# Designing a minibinder against a Pseudomonas HPt domain

A phenylalanine on one of the target's helices, ringed by binder side chains, is the most distinctive residue of this site. The target is an HPt domain-containing protein from Pseudomonas, and the sequence here may be just one domain of it.

Target sequence: MDAHVDKAVIAGLKDFMGDQYPVLLDAYLVDSDQRIALAEQAIAEHDMAALSLAIHSFKGSCGNIGALELARLCLELELAVDQQSQPMIDAVFTQIKTELAAVKSIFLLEIQASST

Starting minibinder, 93 residues: SPINMTTPEILERVEQIIAHIRSLPPDGRLQMARAYLNRIAQLGRAGRLDARAAAFFRRHSGVLVEDEPDLHERVEELAEAVEAKAEEDAAND

All structures are computed, and every statement about binding rests on an assessment of a predicted interface, not on a measurement.

At the start, the binder's N-terminal loop and first two helices converge on that phenylalanine, F16. Binder helix 2 also lies along target M17, V23, L24 and A27. Substitutions always refer to the binder, and each design is made from and compared with the working design, the best so far.

## Helices 1 and 2 and an outlying loop

I10Q+D27Q+Y36V replaces an isoleucine that grazes target F16, an aspartate paired with target R35, and a tyrosine lying against target M17 and L24. Predicted affinity falls sharply. The salt bridge disappears, the valine reaches only M17, and the binder shifts. Lost charge pairing and nonpolar coverage may both contribute.

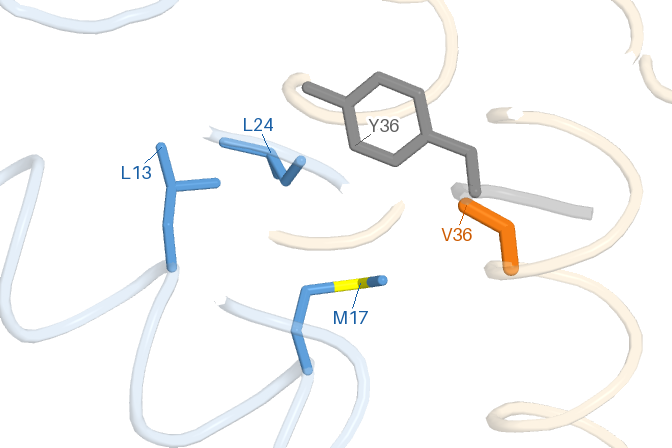
Y36V, with the old side chain gray, the new one orange, and target L13, M17 and L24 blue. Each close-up shows one of several predicted models, with close polar atoms joined by dashes; the text follows the consensus of the predictions, so the two can differ.

E68W changes a loop residue with no stable target contact. It is predicted to be tolerated, with no clear gain, and is not kept. The tryptophan also stays off the target. Elsewhere, a salt bridge from binder R29 to target D31 replaces the one from binder D27 to target R35, possibly an even trade.

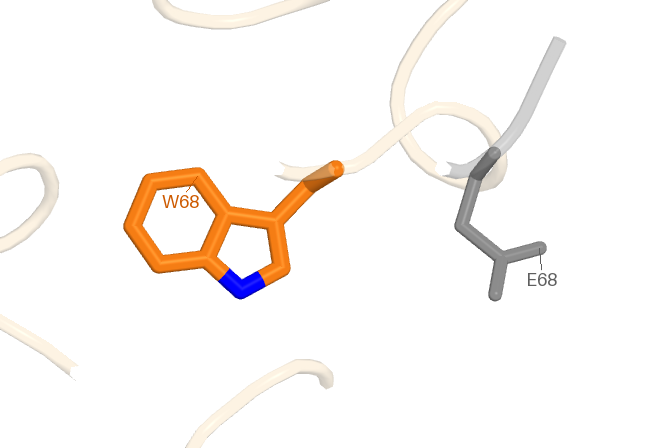
E68W, with the old binder laid onto the new pose and no target residue close enough to draw.

R13Y replaces a helix 1 arginine that rests on target F16. The substitution is expected to enhance affinity and enters the working design. The tyrosine keeps F16 and adds target G12 and L13. Glycine has no side chain, so the target helix probably offers a flat patch that suits a ring.

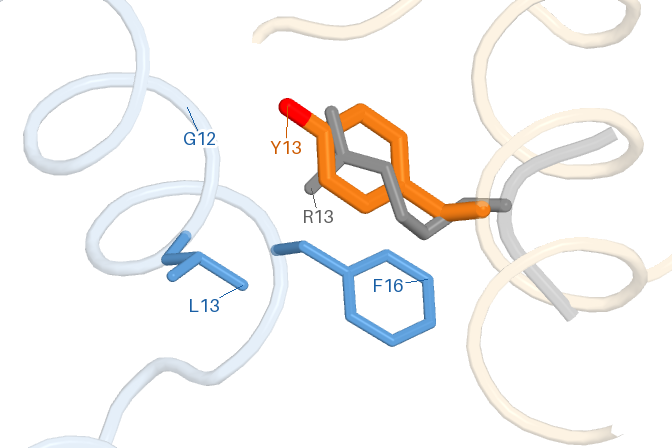
R13Y beside target G12, L13 and F16.

A33Q lengthens a helix 2 side chain that has no lasting contact with the target. Predicted affinity falls. The glutamine finds no partner either, so the contacts leave this unexplained.

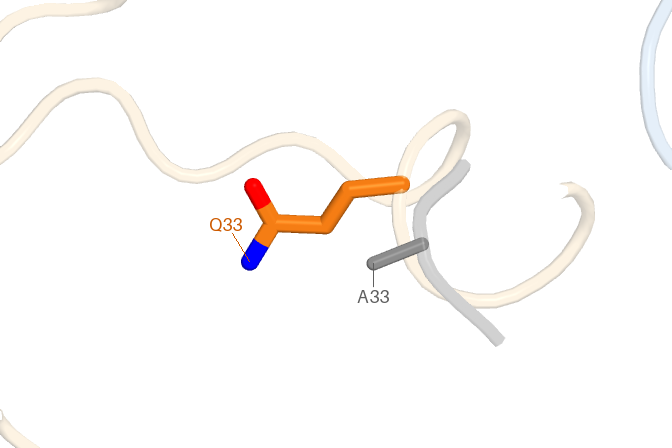
A33Q, with no target residue close enough to draw.

L43V shortens a helix 2 residue that leans on target F16. This is predicted to be very damaging. The valine loses F16, and binder N4 loses its backbone hydrogen bond to target D15. Leucine's extra reach probably helps enclose the ring, and valine is also less suited to helices.

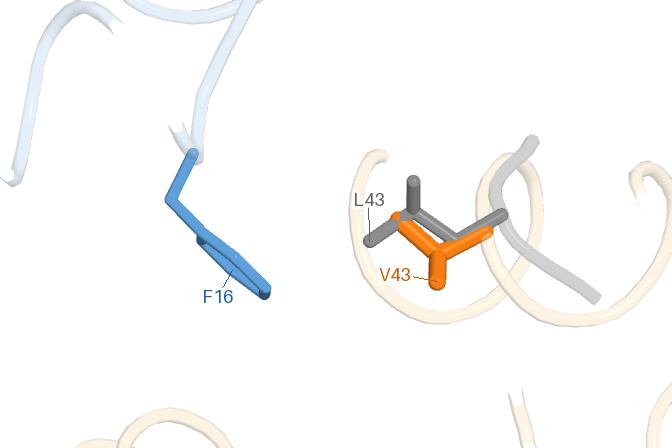
L43V and target F16.

E68F puts a phenylalanine at the loop position where glutamate has no regular target partner. A large drop in predicted affinity follows. The new ring stays off the target, while binder R39 leaves target Q20 and bonds to the target backbone at D15. These small changes do not explain the result, especially as tryptophan is tolerated here in the starting design.

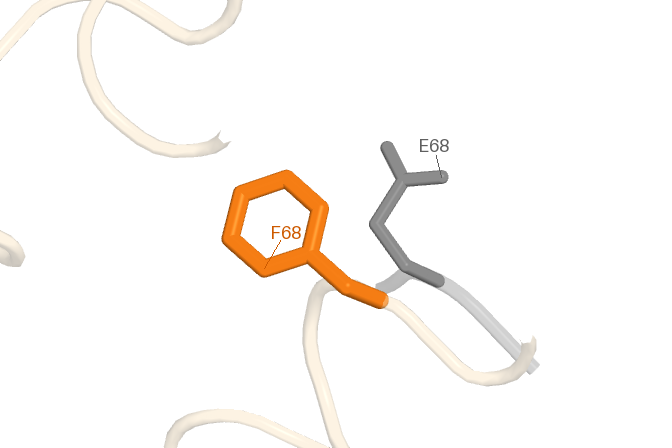
E68F, with the old binder laid onto the new pose and no target residue near enough to show.

## The polar edge of helix 2

Q42R replaces a glutamine hydrogen-bonded to target D19. It is expected to reduce affinity greatly. The binder can no longer be placed reliably, so the cause is unclear, but a nearby aspartate is evidently no guarantee that arginine will fit.

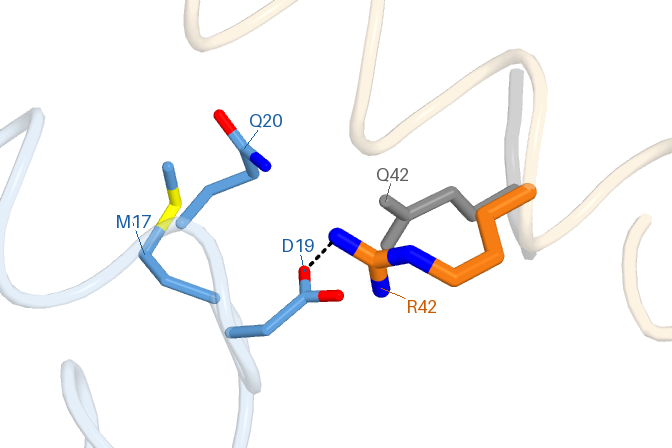
Q42R near target M17, D19 and Q20.

N38Y alters an asparagine that touches and hydrogen-bonds to target Q20. Predicted affinity falls steeply, and the binding geometry becomes uncertain. The ring may be too bulky for this edge.

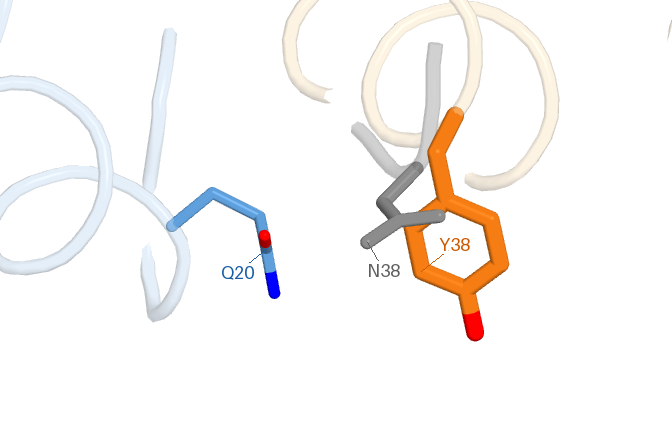
N38Y near target Q20, with the variant laid onto the earlier design's pose.

R39W removes an arginine that lies along target F16, M17 and Q20 and bonds to the backbone of the first two. The change is predicted to be severely damaging, and no dependable pose emerges. A rigid indole probably cannot replace a flexible side chain that offers several hydrogen-bond donors to backbone carbonyls.

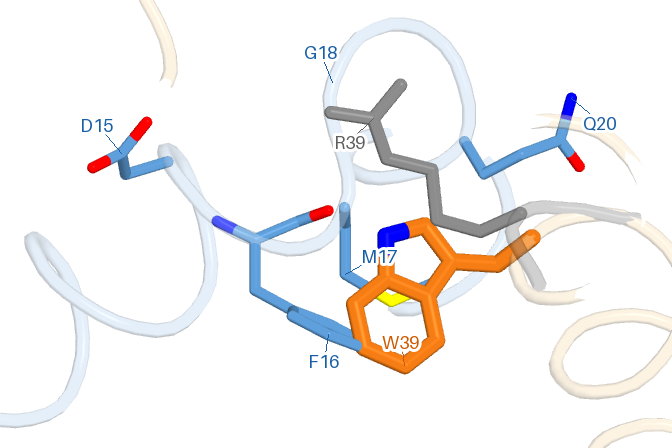
R39W, laid onto the earlier design's pose, with target D15, F16, M17, G18 and Q20.

## The N-terminal loop and the central face

In I3V+E68W+R74S, only the isoleucine has steady target partners beforehand, D15 and F16; the others sit in a loop and helix 4. Predicted affinity falls. The valine retains D15 alone, and the other two remain off the target. Thinner coverage of F16 is a plausible but unisolated cause.

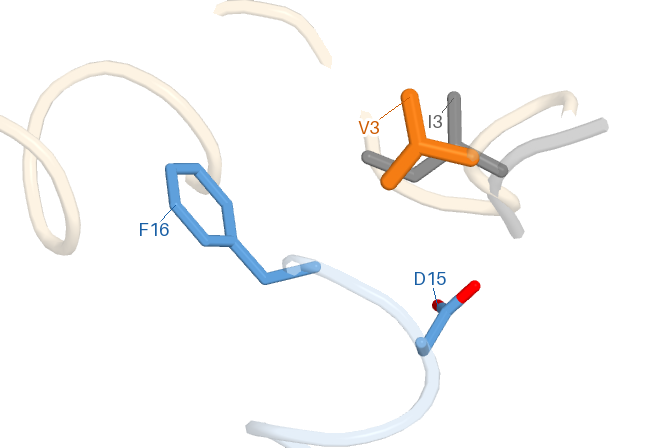
I3V with target D15 and F16.

N4R+H20V+A33V changes an asparagine whose backbone bonds to target D15, a helix 1 histidine bonded to target N64, and the noncontacting alanine. The combination is expected to reduce affinity sharply. Both hydrogen bonds vanish and the binder moves, although its V20 still touches N64. Those polar links may help align the helices.

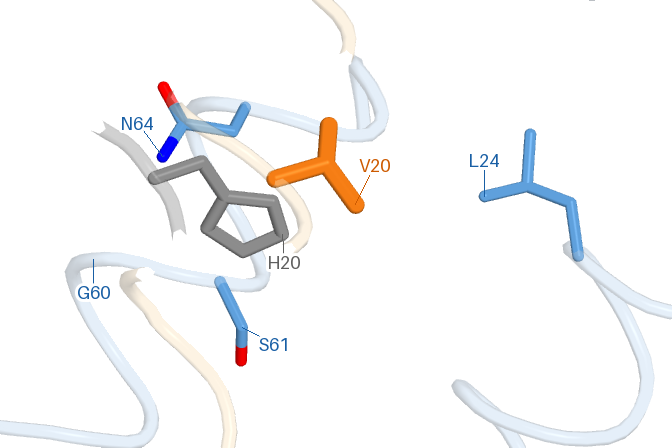
H20V among target L24, G60, S61 and N64.

L24R+M32L+Y36F replaces a loop leucine that brushes target S61, a methionine spanning target L24, A27, Y28 and D31, and the tyrosine on target M17 and L24. The set is predicted to be damaging. In a shifted pose, the arginine bonds to the backbone of target A27, the new leucine covers target V23, L24 and A27, and the phenylalanine meets target F16. No single substitution can be blamed.

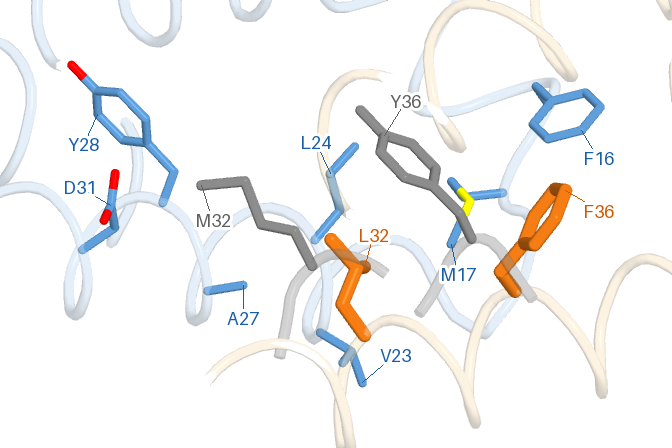
M32L+Y36F with target residues including F16, M17, V23, L24 and A27.

Y36W enlarges the ring that sits against target M17 and L24. Predicted affinity falls a long way. The tryptophan touches target F16 instead, and binder M32 loses target Y28. The larger ring may fit poorly between the helices.

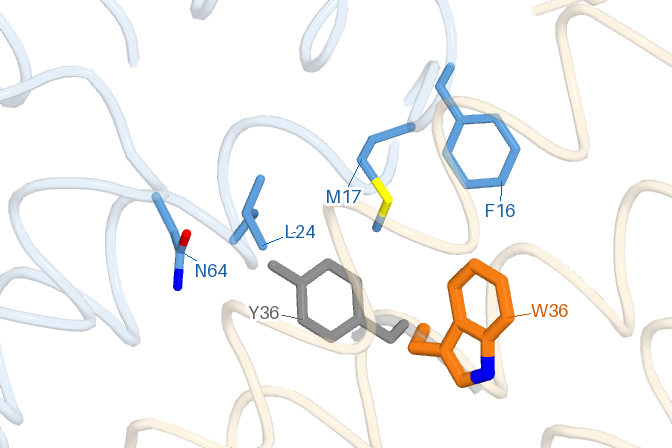
Y36W with target F16, M17, L24 and N64.

I10V+Q16R+Y36F changes the isoleucine skimming target F16, a helix 1 glutamine without a steady partner, and the same tyrosine on target M17 and L24. Predicted affinity rises, and all three join the working design. Binder V10 remains marginal, while R16 lies against target V9 and bonds to the target backbone at N64. Binder F36 meets target F16, and as the pose shifts, binder Y13 and M5 gain hydrogen bonds to target A8 and D15 respectively. The arginine's reach and the loss of the tyrosine hydroxyl may together favor this seating. Since Y36F also occurs in a poorer design, it cannot take the credit alone.

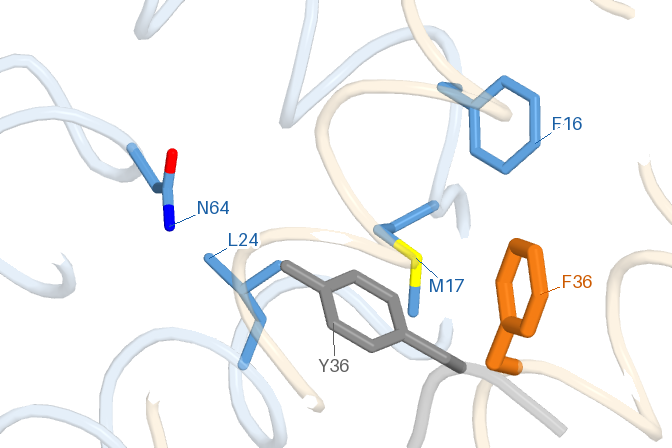
Y36F with target F16, M17, L24 and N64.

## Helix 1 and its neighbors

V10I+H20R+F36Y restores two starting residues, where valine grazes and phenylalanine contacts target F16, and replaces the histidine now nestled against target Y28, S61 and N64. This is predicted to be highly damaging. The arginine gains a salt bridge to target D31 and a hydrogen bond to S61, but the tyrosine scarcely reaches target M17, and hydrogen bonds to target A8, D15 and N64 are lost. The new charge pair apparently cannot compensate.

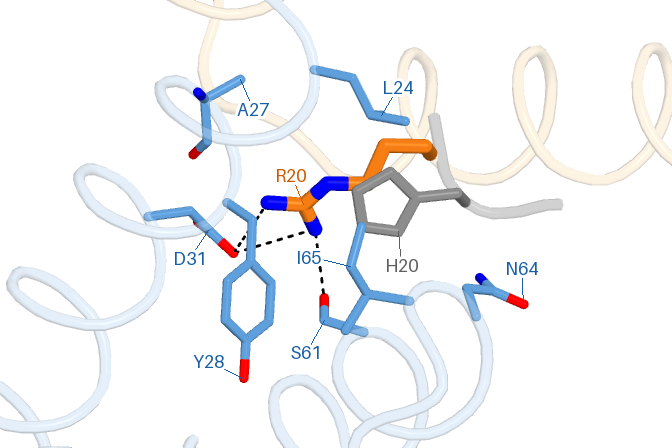
H20R with target residues including Y28, D31, S61 and N64.

H20R+A33Q+F36Y changes the same histidine and phenylalanine, with those same partners, along with the noncontacting alanine. Predicted affinity again falls sharply. The binder shifts, both the arginine and the tyrosine bond to target N64, and the N-terminal loop loses contacts with target D15 and F16. Gains around N64 seem to come at that loop's expense.

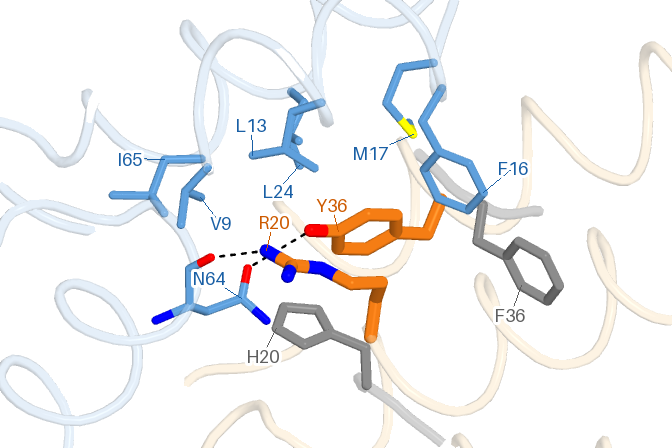
H20R+F36Y near target F16, M17, L24 and N64, with the old binder laid onto the new pose.

M5N+V10R+M32F replaces the loop methionine covering target G12, D15 and F16, the valine at the fringe of F16, and the methionine on target V23, L24 and A27. Together they are expected to reduce affinity markedly. The arginine pairs with D15 and touches F16, but binder positions 3 to 5 lose their hold there, and the new phenylalanine misses V23. One salt bridge probably cannot replace the loop's packing.

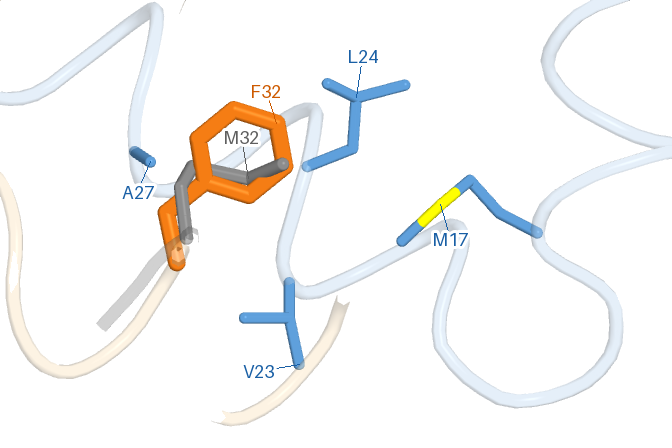
M32F with target M17, V23, L24 and A27.

H20R alone replaces the histidine against target Y28, S61 and N64. Predicted affinity falls heavily, with no trustworthy pose. Arginine may be too long for this niche, and it could account for much of the loss in both combinations containing it.

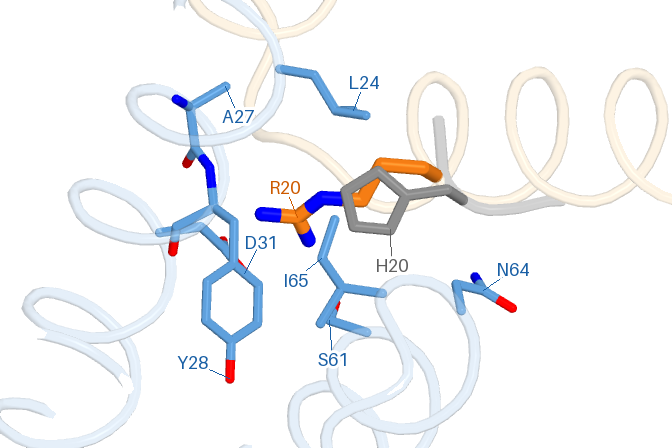
H20R with target L24, A27, Y28, D31, S61, N64 and I65.

I3P+Y13F+A19E changes the isoleucine on target D15 and F16, the tyrosine bonded to the backbone of target A8, and an alanine whose backbone bonds to target N64. The design is predicted to lose much affinity. The phenylalanine preserves packing on target G12, L13 and F16 but has no hydroxyl for A8. The proline leaves the target, and the glutamate only skims N64. The losses may add up.

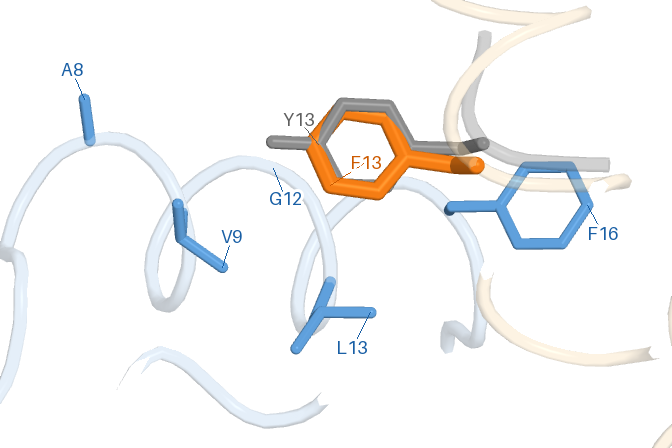
Y13F with target A8, V9, G12, L13 and F16.

## The whole interface

The best design overall carries I10V+R13Y+Q16R+Y36F, and its predicted affinity is far above that of the start.

Final sequence: SPINMTTPEVLEYVERIIAHIRSLPPDGRLQMARAFLNRIAQLGRAGRLDARAAAFFRRHSGVLVEDEPDLHERVEELAEAVEAKAEEDAAND

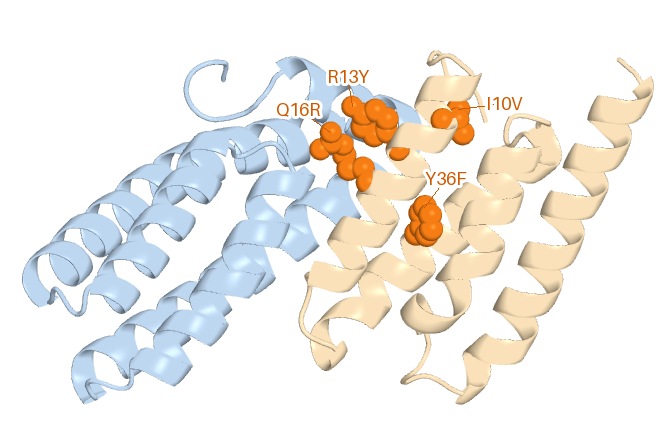
The final complex, with the target pale blue, the binder pale orange, and side chains that differ from the start as orange spheres.

The predictions favor enclosing target F16 with binder I3, M5, Y13, V14, I17, F36, R39 and L43. Single substitutions give the clearest support: tyrosine at 13 over target G12, leucine's reach at 43, and arginine at 39 for the target backbone. Toward target N64, they favor histidine at binder position 20. Arginine at 16 and phenylalanine at 36 are supported only as part of a group, as are methionine at 32 over target V23, L24 and A27, and an N-terminal loop whose backbone bonds to target D15.

The predictions disfavor tryptophan at binder positions 36 and 39, tyrosine at 38, arginine at 20 and 42, and, away from the target, glutamine at 33 and phenylalanine at 68. They favor preserving close nonpolar packing and backbone hydrogen bonds over trading them for a new salt bridge.